Q: Which surface of the target does this binder cover? The target is a non-canonical purine NTP pyrophosphatase from Gammaproteobacteria, and the design is a 74-residue minibinder.

Target: MIININSGNPNKIAEYQQYLTPLGHELTTSDQDLDEPNSDHETIIRYKASQFDDNTLVDDVSLIIEGFDVGVNIRWFLESGELNKEKYRGCKCQFVCYIGVKKAETVFLYKGIVEGVITKPQGQGFGIGPFFLPNDAAQTLGEFMQPEHNPRYLALMNFLADKWSAKHQPLSQWQGEFQ

Starting binder: QTALEIAQEARRIAKQIDDFLANALIQLLYREANGDEVSEEEIKIVKKLVDVIKAILAELKAEKRALEAEEASQ

The two are predicted to dock like this:
Amino acid sequence: MIININSGNPNKIAEYQQYLTPLGHELTTSDQDLDEPNSDHETIIRYKASQFDDNTLVDDVSLIIEGFDVGVNIRWFLESGELNKEKYRGCKCQFVCYIGVKKAETVFLYKGIVEGVITKPQGQGFGIGPFFLPNDAAQTLGEFMQPEHNPRYLALMNFLADKWSAKHQPLSQWQGEFQ
Amino acid sequence: QTALEIAQEARRIAKQIDDFLANALIQLLYREANGDEVSEEEIKIVKKLVDVIKAILAELKAEKRALEAEEASQ
Repeated sequence: MIININSGNPNKIAEYQQYLTPLGHELTTSDQDLDEPNSDHETIIRYKASQFDDNTLVDDVSLIIEGFDVGVNIRWFLESGELNKEKYRGCKCQFVCYIGVKKAETVFLYKGIVEGVITKPQGQGFGIGPFFLPNDAAQTLGEFMQPEHNPRYLALMNFLADKWSAKHQPLSQWQGEFQ
Repeated sequence: QTALEIAQEARRIAKQIDDFLANALIQLLYREANGDEVSEEEIKIVKKLVDVIKAILAELKAEKRALEAEEASQ
């Protein structure tokens, strides 16, 4: 199958390529920078998927840390150095990825979730990987990342199996604030 | 739609630069958190560059949105 993904992030593209090639799928990419609603994760991905013709995938990740209001602003959280603080060590968290795609007047969302804890950064890799220790792992995602510990892989497998977690009407226009 | 296309391309390029600089900053912060010797001057420079590119992105977003609003009024 030929799969088109809109992303300018070479790390995301490399992950998709790594997972799709062994399954005999071909990856194509586009690189349009999209506005993002100042809203929850599902609404952001629903809006982004709605900006394309059918069958273009978009994705976003979020980190939910128990006891803190972190949500969708992972980029700022990383750039500020906030995750390096002692108060987050050992906190339970969820690393979430949504893949969104529009098909015939419906936007489908495919969710991947990995449970874990926040630790001091170990290893290499992009994003929150070095900080995230899956519950059933001995190493952070920055040290070693099995596909089953990557929420992007889980979301992708659900997409390939057409195992959606939500469906919505398209959201082509957004009247609220943008980020 | 030359103006809108130019604005879209400018945003795309600026976003790529933002992603690159942000990742550079994040990697420096990883090393600092692990106790590695990291240049405070290097961190300051990269932070300033990130601030500049984010300001450029904000202006490009506003321009693209204005161009889209103009088209929608047709």

A: It covers an acidic loop around D33, a helical stretch bearing R75 and E79, and a region rich in glycine and proline from P121 to F131. Binder helix 1 runs across all three, with helix 2 alongside. Every structure and outcome here comes from computation, not from measurement.

Q: Trial 1 is L29->E, in helix 1. What happens?

A: Predicted affinity decreases. L29 rests against target E79 and hydrogen-bonds through its backbone to target N84. The variant cannot be placed reliably, so repulsion from E79 is only an inference. The starting binder remains the parent sequence, on which the next trial builds.

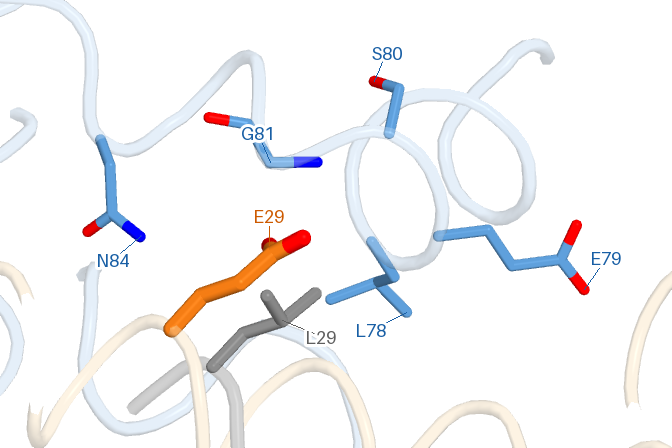
L29->E near target E79 and N84, with the old side chain gray, the new one orange and target residues blue. Here and below, any dashes link polar atoms that lie close in one sampled model; the discussion ignores those that don't recur across predictions.

Q: What about N34->R, further along that helix, in trial 2?

A: It gives a predicted gain and enters the parent sequence. Asparagine hydrogen-bonds to target Q122 and the backbone of P121. Arginine lies against both and bonds to the backbone of target G123, so its longer reach probably suits this loop.

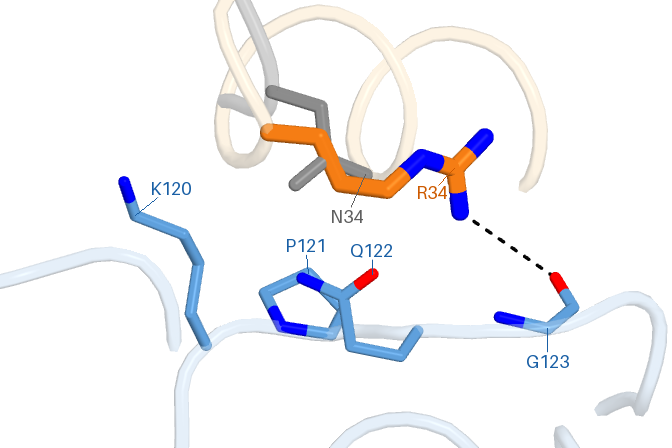
N34->R beside target P121, Q122 and G123.

Q: How does L29->I fare in trial 3?

A: It is expected to hurt, so leucine stays. Isoleucine touches target G81 instead of E79 and N84, and binder R34 loses contact with target Q122. Since glutamate also fares worse, leucine's shape may matter as well as its nonpolar character.

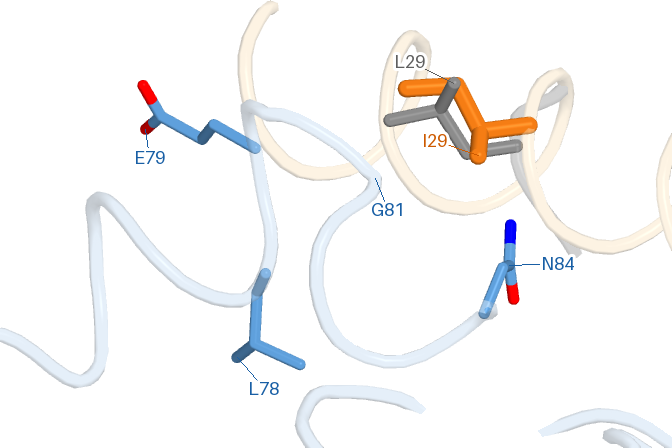
L29->I among target E79, G81 and N84.

Q: Trial 4 combines Q27->V/A33->F/R65->H. What follows?

A: A large predicted loss, with no dependable binding arrangement. In the parent sequence, Q27 bonds to the backbone of target G125, A33 sits against target N84 and P121, and R65 in helix 2 forms a salt bridge with target D35. Phenylalanine may crowd its site, but the effects cannot be separated.

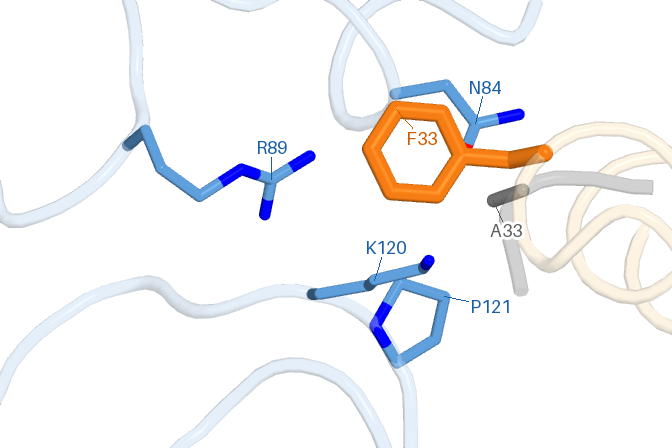
A33->F near target N84 and P121.

Q: And trial 5, K54->F in helix 2?

A: Predicted affinity decreases sharply. K54 pairs with target E79, despite lying near the positive target R75. Phenylalanine cannot form that salt bridge, which may be why the binder's placement becomes uncertain.

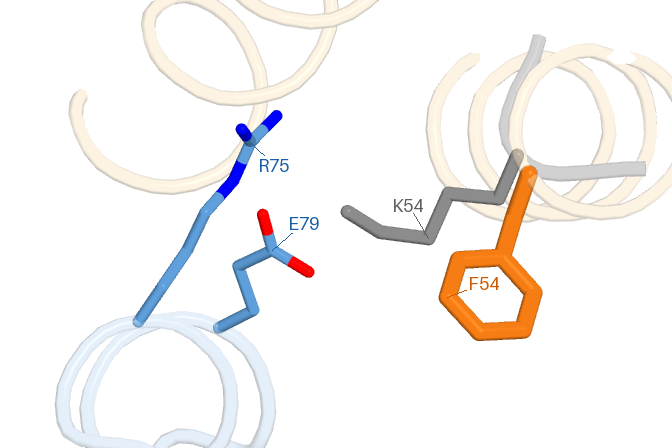
K54->F beside target R75 and E79.

Q: What does R12->G/Q27->L/R65->M do in trial 6?

A: It is expected to hurt badly, and no trustworthy complex emerges. R12 only grazes target D31 in the parent sequence, but glycine may loosen helix 1. The other replacements remove the polar groups that engage target G125 and D35.

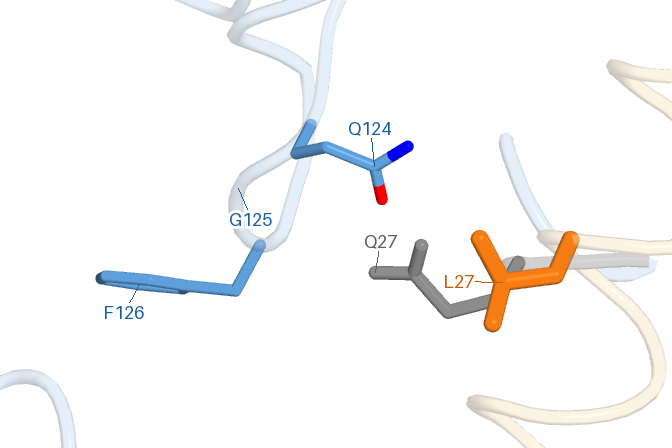
Q27->L near target Q124, G125 and F126.

Q: Trial 7 is D18->N/N23->I/K54->A. How does it compare?

A: The predicted loss is large, and the binding position is unresolved. N23 scarcely meets target F126, whereas D18 and K54 form salt bridges with target R75 and E79, respectively. Neutralizing both plausibly removes a matched pair of charges.

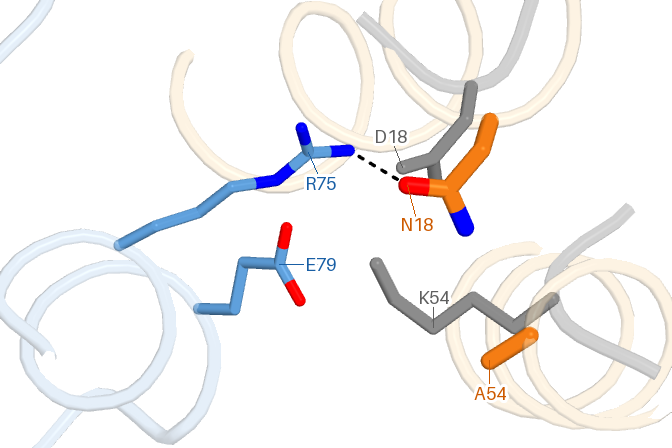
D18->N/K54->A with target R75 and E79.

Q: What comes of Y30->E, in helix 1, in trial 8?

A: Predicted affinity decreases greatly. Tyrosine nestles against target P121, P130 and F131 and bonds to the backbone of G127. The variant has no reliable fit, probably because a charged side chain cannot replace a ring on this nonpolar patch.

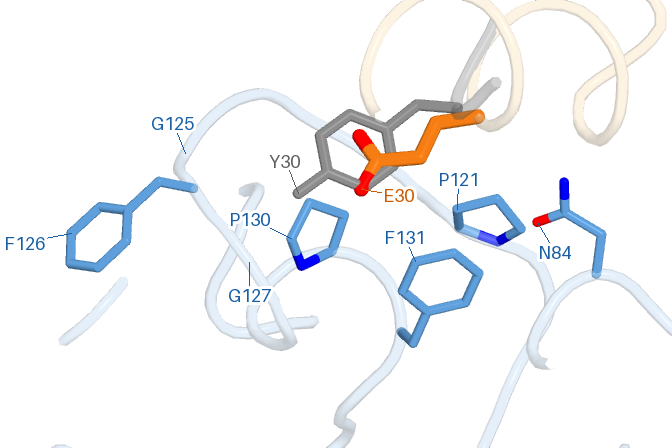
Y30->E among target P121, G127, P130 and F131.

Q: And D19->L/L29->N/R34->E in trial 9?

A: Together they bring a large predicted loss. L19 trades a salt bridge with target R75 for contact with target N9. E34 keeps target P121 and gains a backbone bond to K120, but loses Q122 and G123. N29 adds bonds to the backbone of target L78 and E79, apparently too little to compensate.

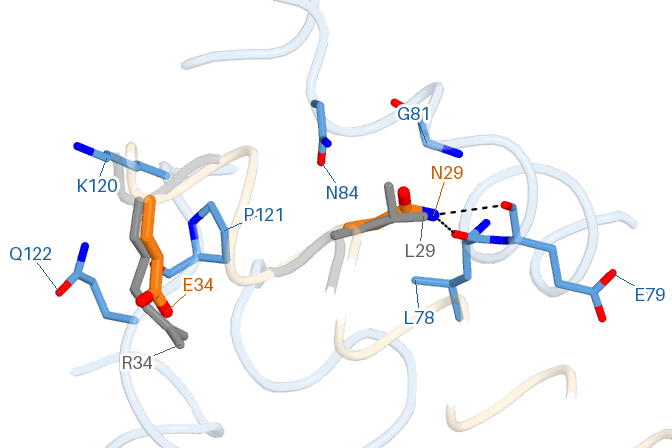
L29->N/R34->E near target L78, E79, K120 and P121.

Q: Trial 10 makes K15->N/A22->R/L25->Y. What is the result?

A: This set is expected to hurt substantially. K15 leans on target D33, while A22 and L25 lie against target E79. Bulkier residues may not fit there, but without a credible model of the variant, the cause stays open.

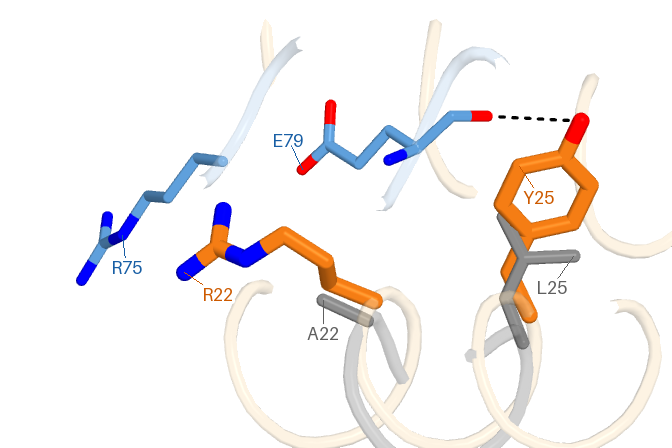
A22->R/L25->Y beside target R75 and E79.

Q: What about K47->R, in helix 2, in trial 11?

A: Predicted affinity increases, and R47 joins R34 in the parent sequence. Lysine has no consistent partner, whereas arginine hydrogen-bonds to the backbone of target E79. The charge is unchanged, which suggests that reach and bonding geometry make the difference.

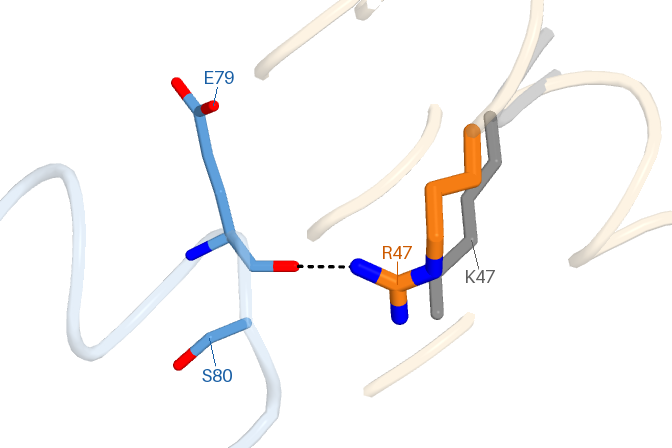
K47->R near target E79 and S80.

Q: Trial 12 takes Q27->L alone. What does it show?

A: A large predicted loss. Leucine cannot make glutamine's bond to the backbone of target G125 and merely brushes it. Binder Y30 also switches its hydrogen bond from target G127 to G123, suggesting that the fit along the loop shifts.

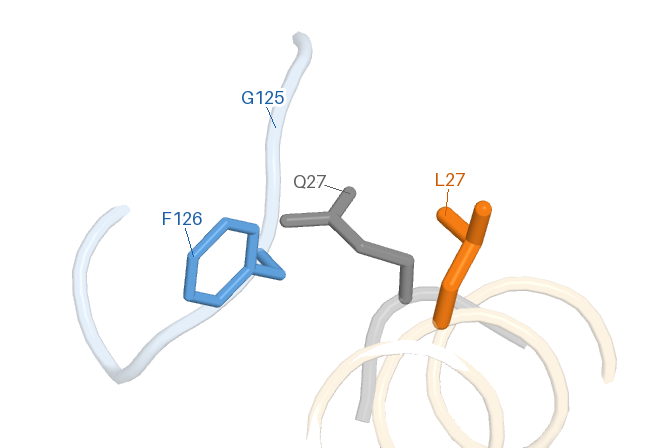
Q27->L beside target G125 and F126.

Q: How does R34->G turn out in trial 13?

A: Predicted affinity decreases steeply. Glycine only skims target K120 and P121, giving up arginine's packing and its bond to target G123. Binder Y30 loses contact with target P121 too, so R34 may help seat its neighbor.

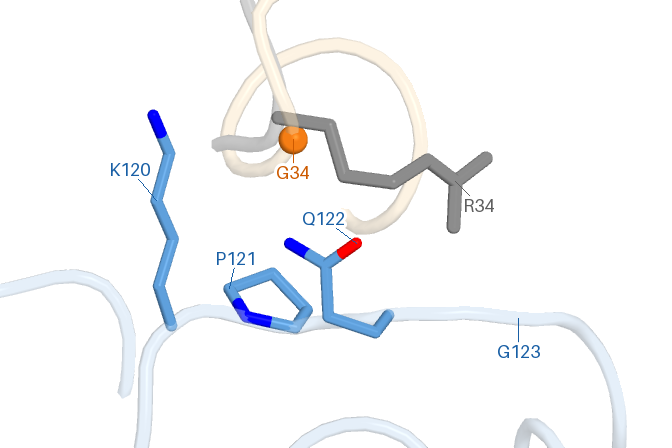
R34->G near target K120, P121, Q122 and G123.

Q: And Q27->M in trial 14?

A: It is expected to hurt greatly, so glutamine stays. Methionine is similar in length but lacks the amide. Again the bond to target G125 disappears, along with binder Y30's bond to target G127, and new bonds from Y30 elsewhere on the loop seem not to compensate.

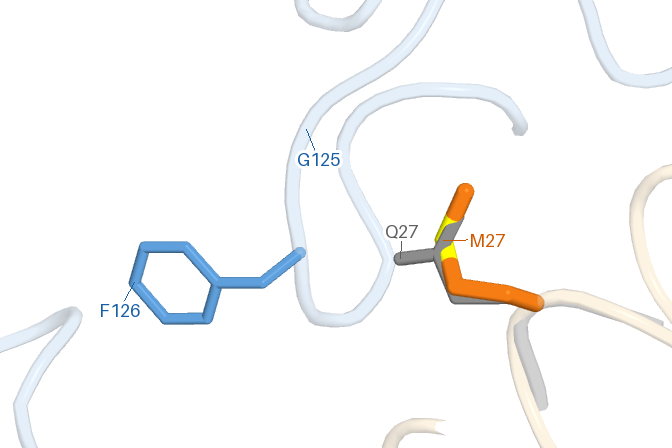
Q27->M beside target G125 and F126.

Q: Trial 15 combines I6->Q/R12->N/K61->R. What happens?

A: There is a predicted gain, and all three are kept. N12 gives up a salt bridge with target D31 to touch target Q32 and bond to the backbone of D33. In helix 2, R61 swaps a faint contact with target Q179 for a salt bridge with D33, whose backbone binder Q8 now also reaches. Position 6 has no lasting contact either way. Closer engagement of the acidic loop is a plausible cause, though no single replacement can be credited.

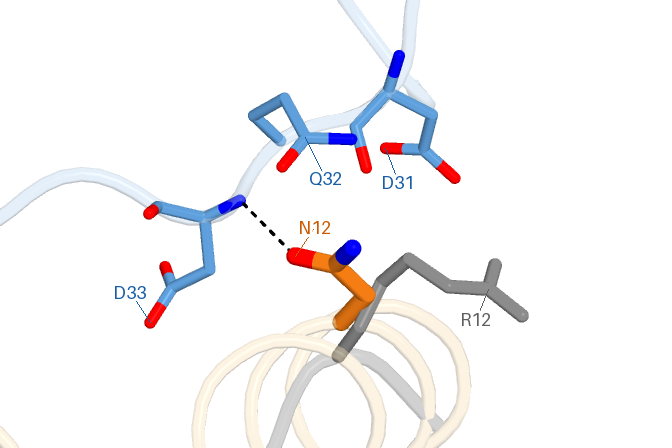
R12->N beside target D31, Q32 and D33.

Q: Which design comes out best overall?

A: The one carrying I6->Q/R12->N/N34->R/K47->R/K61->R, with a large predicted gain over the start and a confidently modelled interface.

Final binder: QTALEQAQEARNIAKQIDDFLANALIQLLYREARGDEVSEEEIKIVRKLVDVIKAILAELRAEKRALEAEEASQ

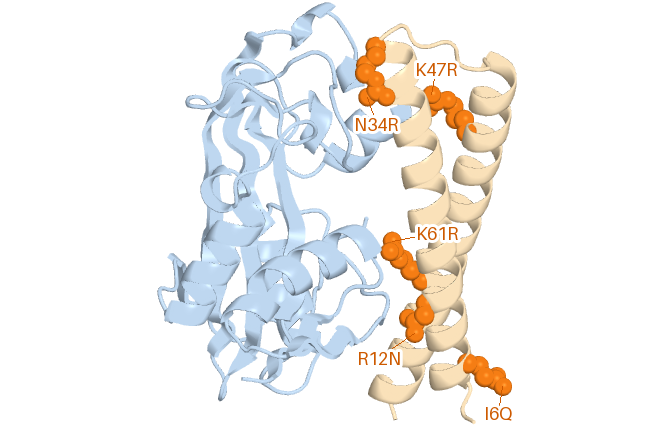
The final complex, with the target pale blue, the binder pale orange and side chains that differ from the start as orange spheres.

Q: What does this target want from a binder?

A: The predictions favor side chains that hydrogen-bond to its backbone: an amide at binder position 27, tyrosine at 30, where the ring also covers a nonpolar patch, and arginine at 34 and 47. Beside target E79, they favor leucine at 29 and a positive charge at 54.

Less directly, combined replacements support acidic D18 and D19 facing target R75, small residues at 22 and 33, and N12, R61 and R65 along the target's acidic loop. The predictions argue against nonpolar residues at 27 or 54, glutamate at 29 or 30, isoleucine at 29, and removing the long side chain at 34.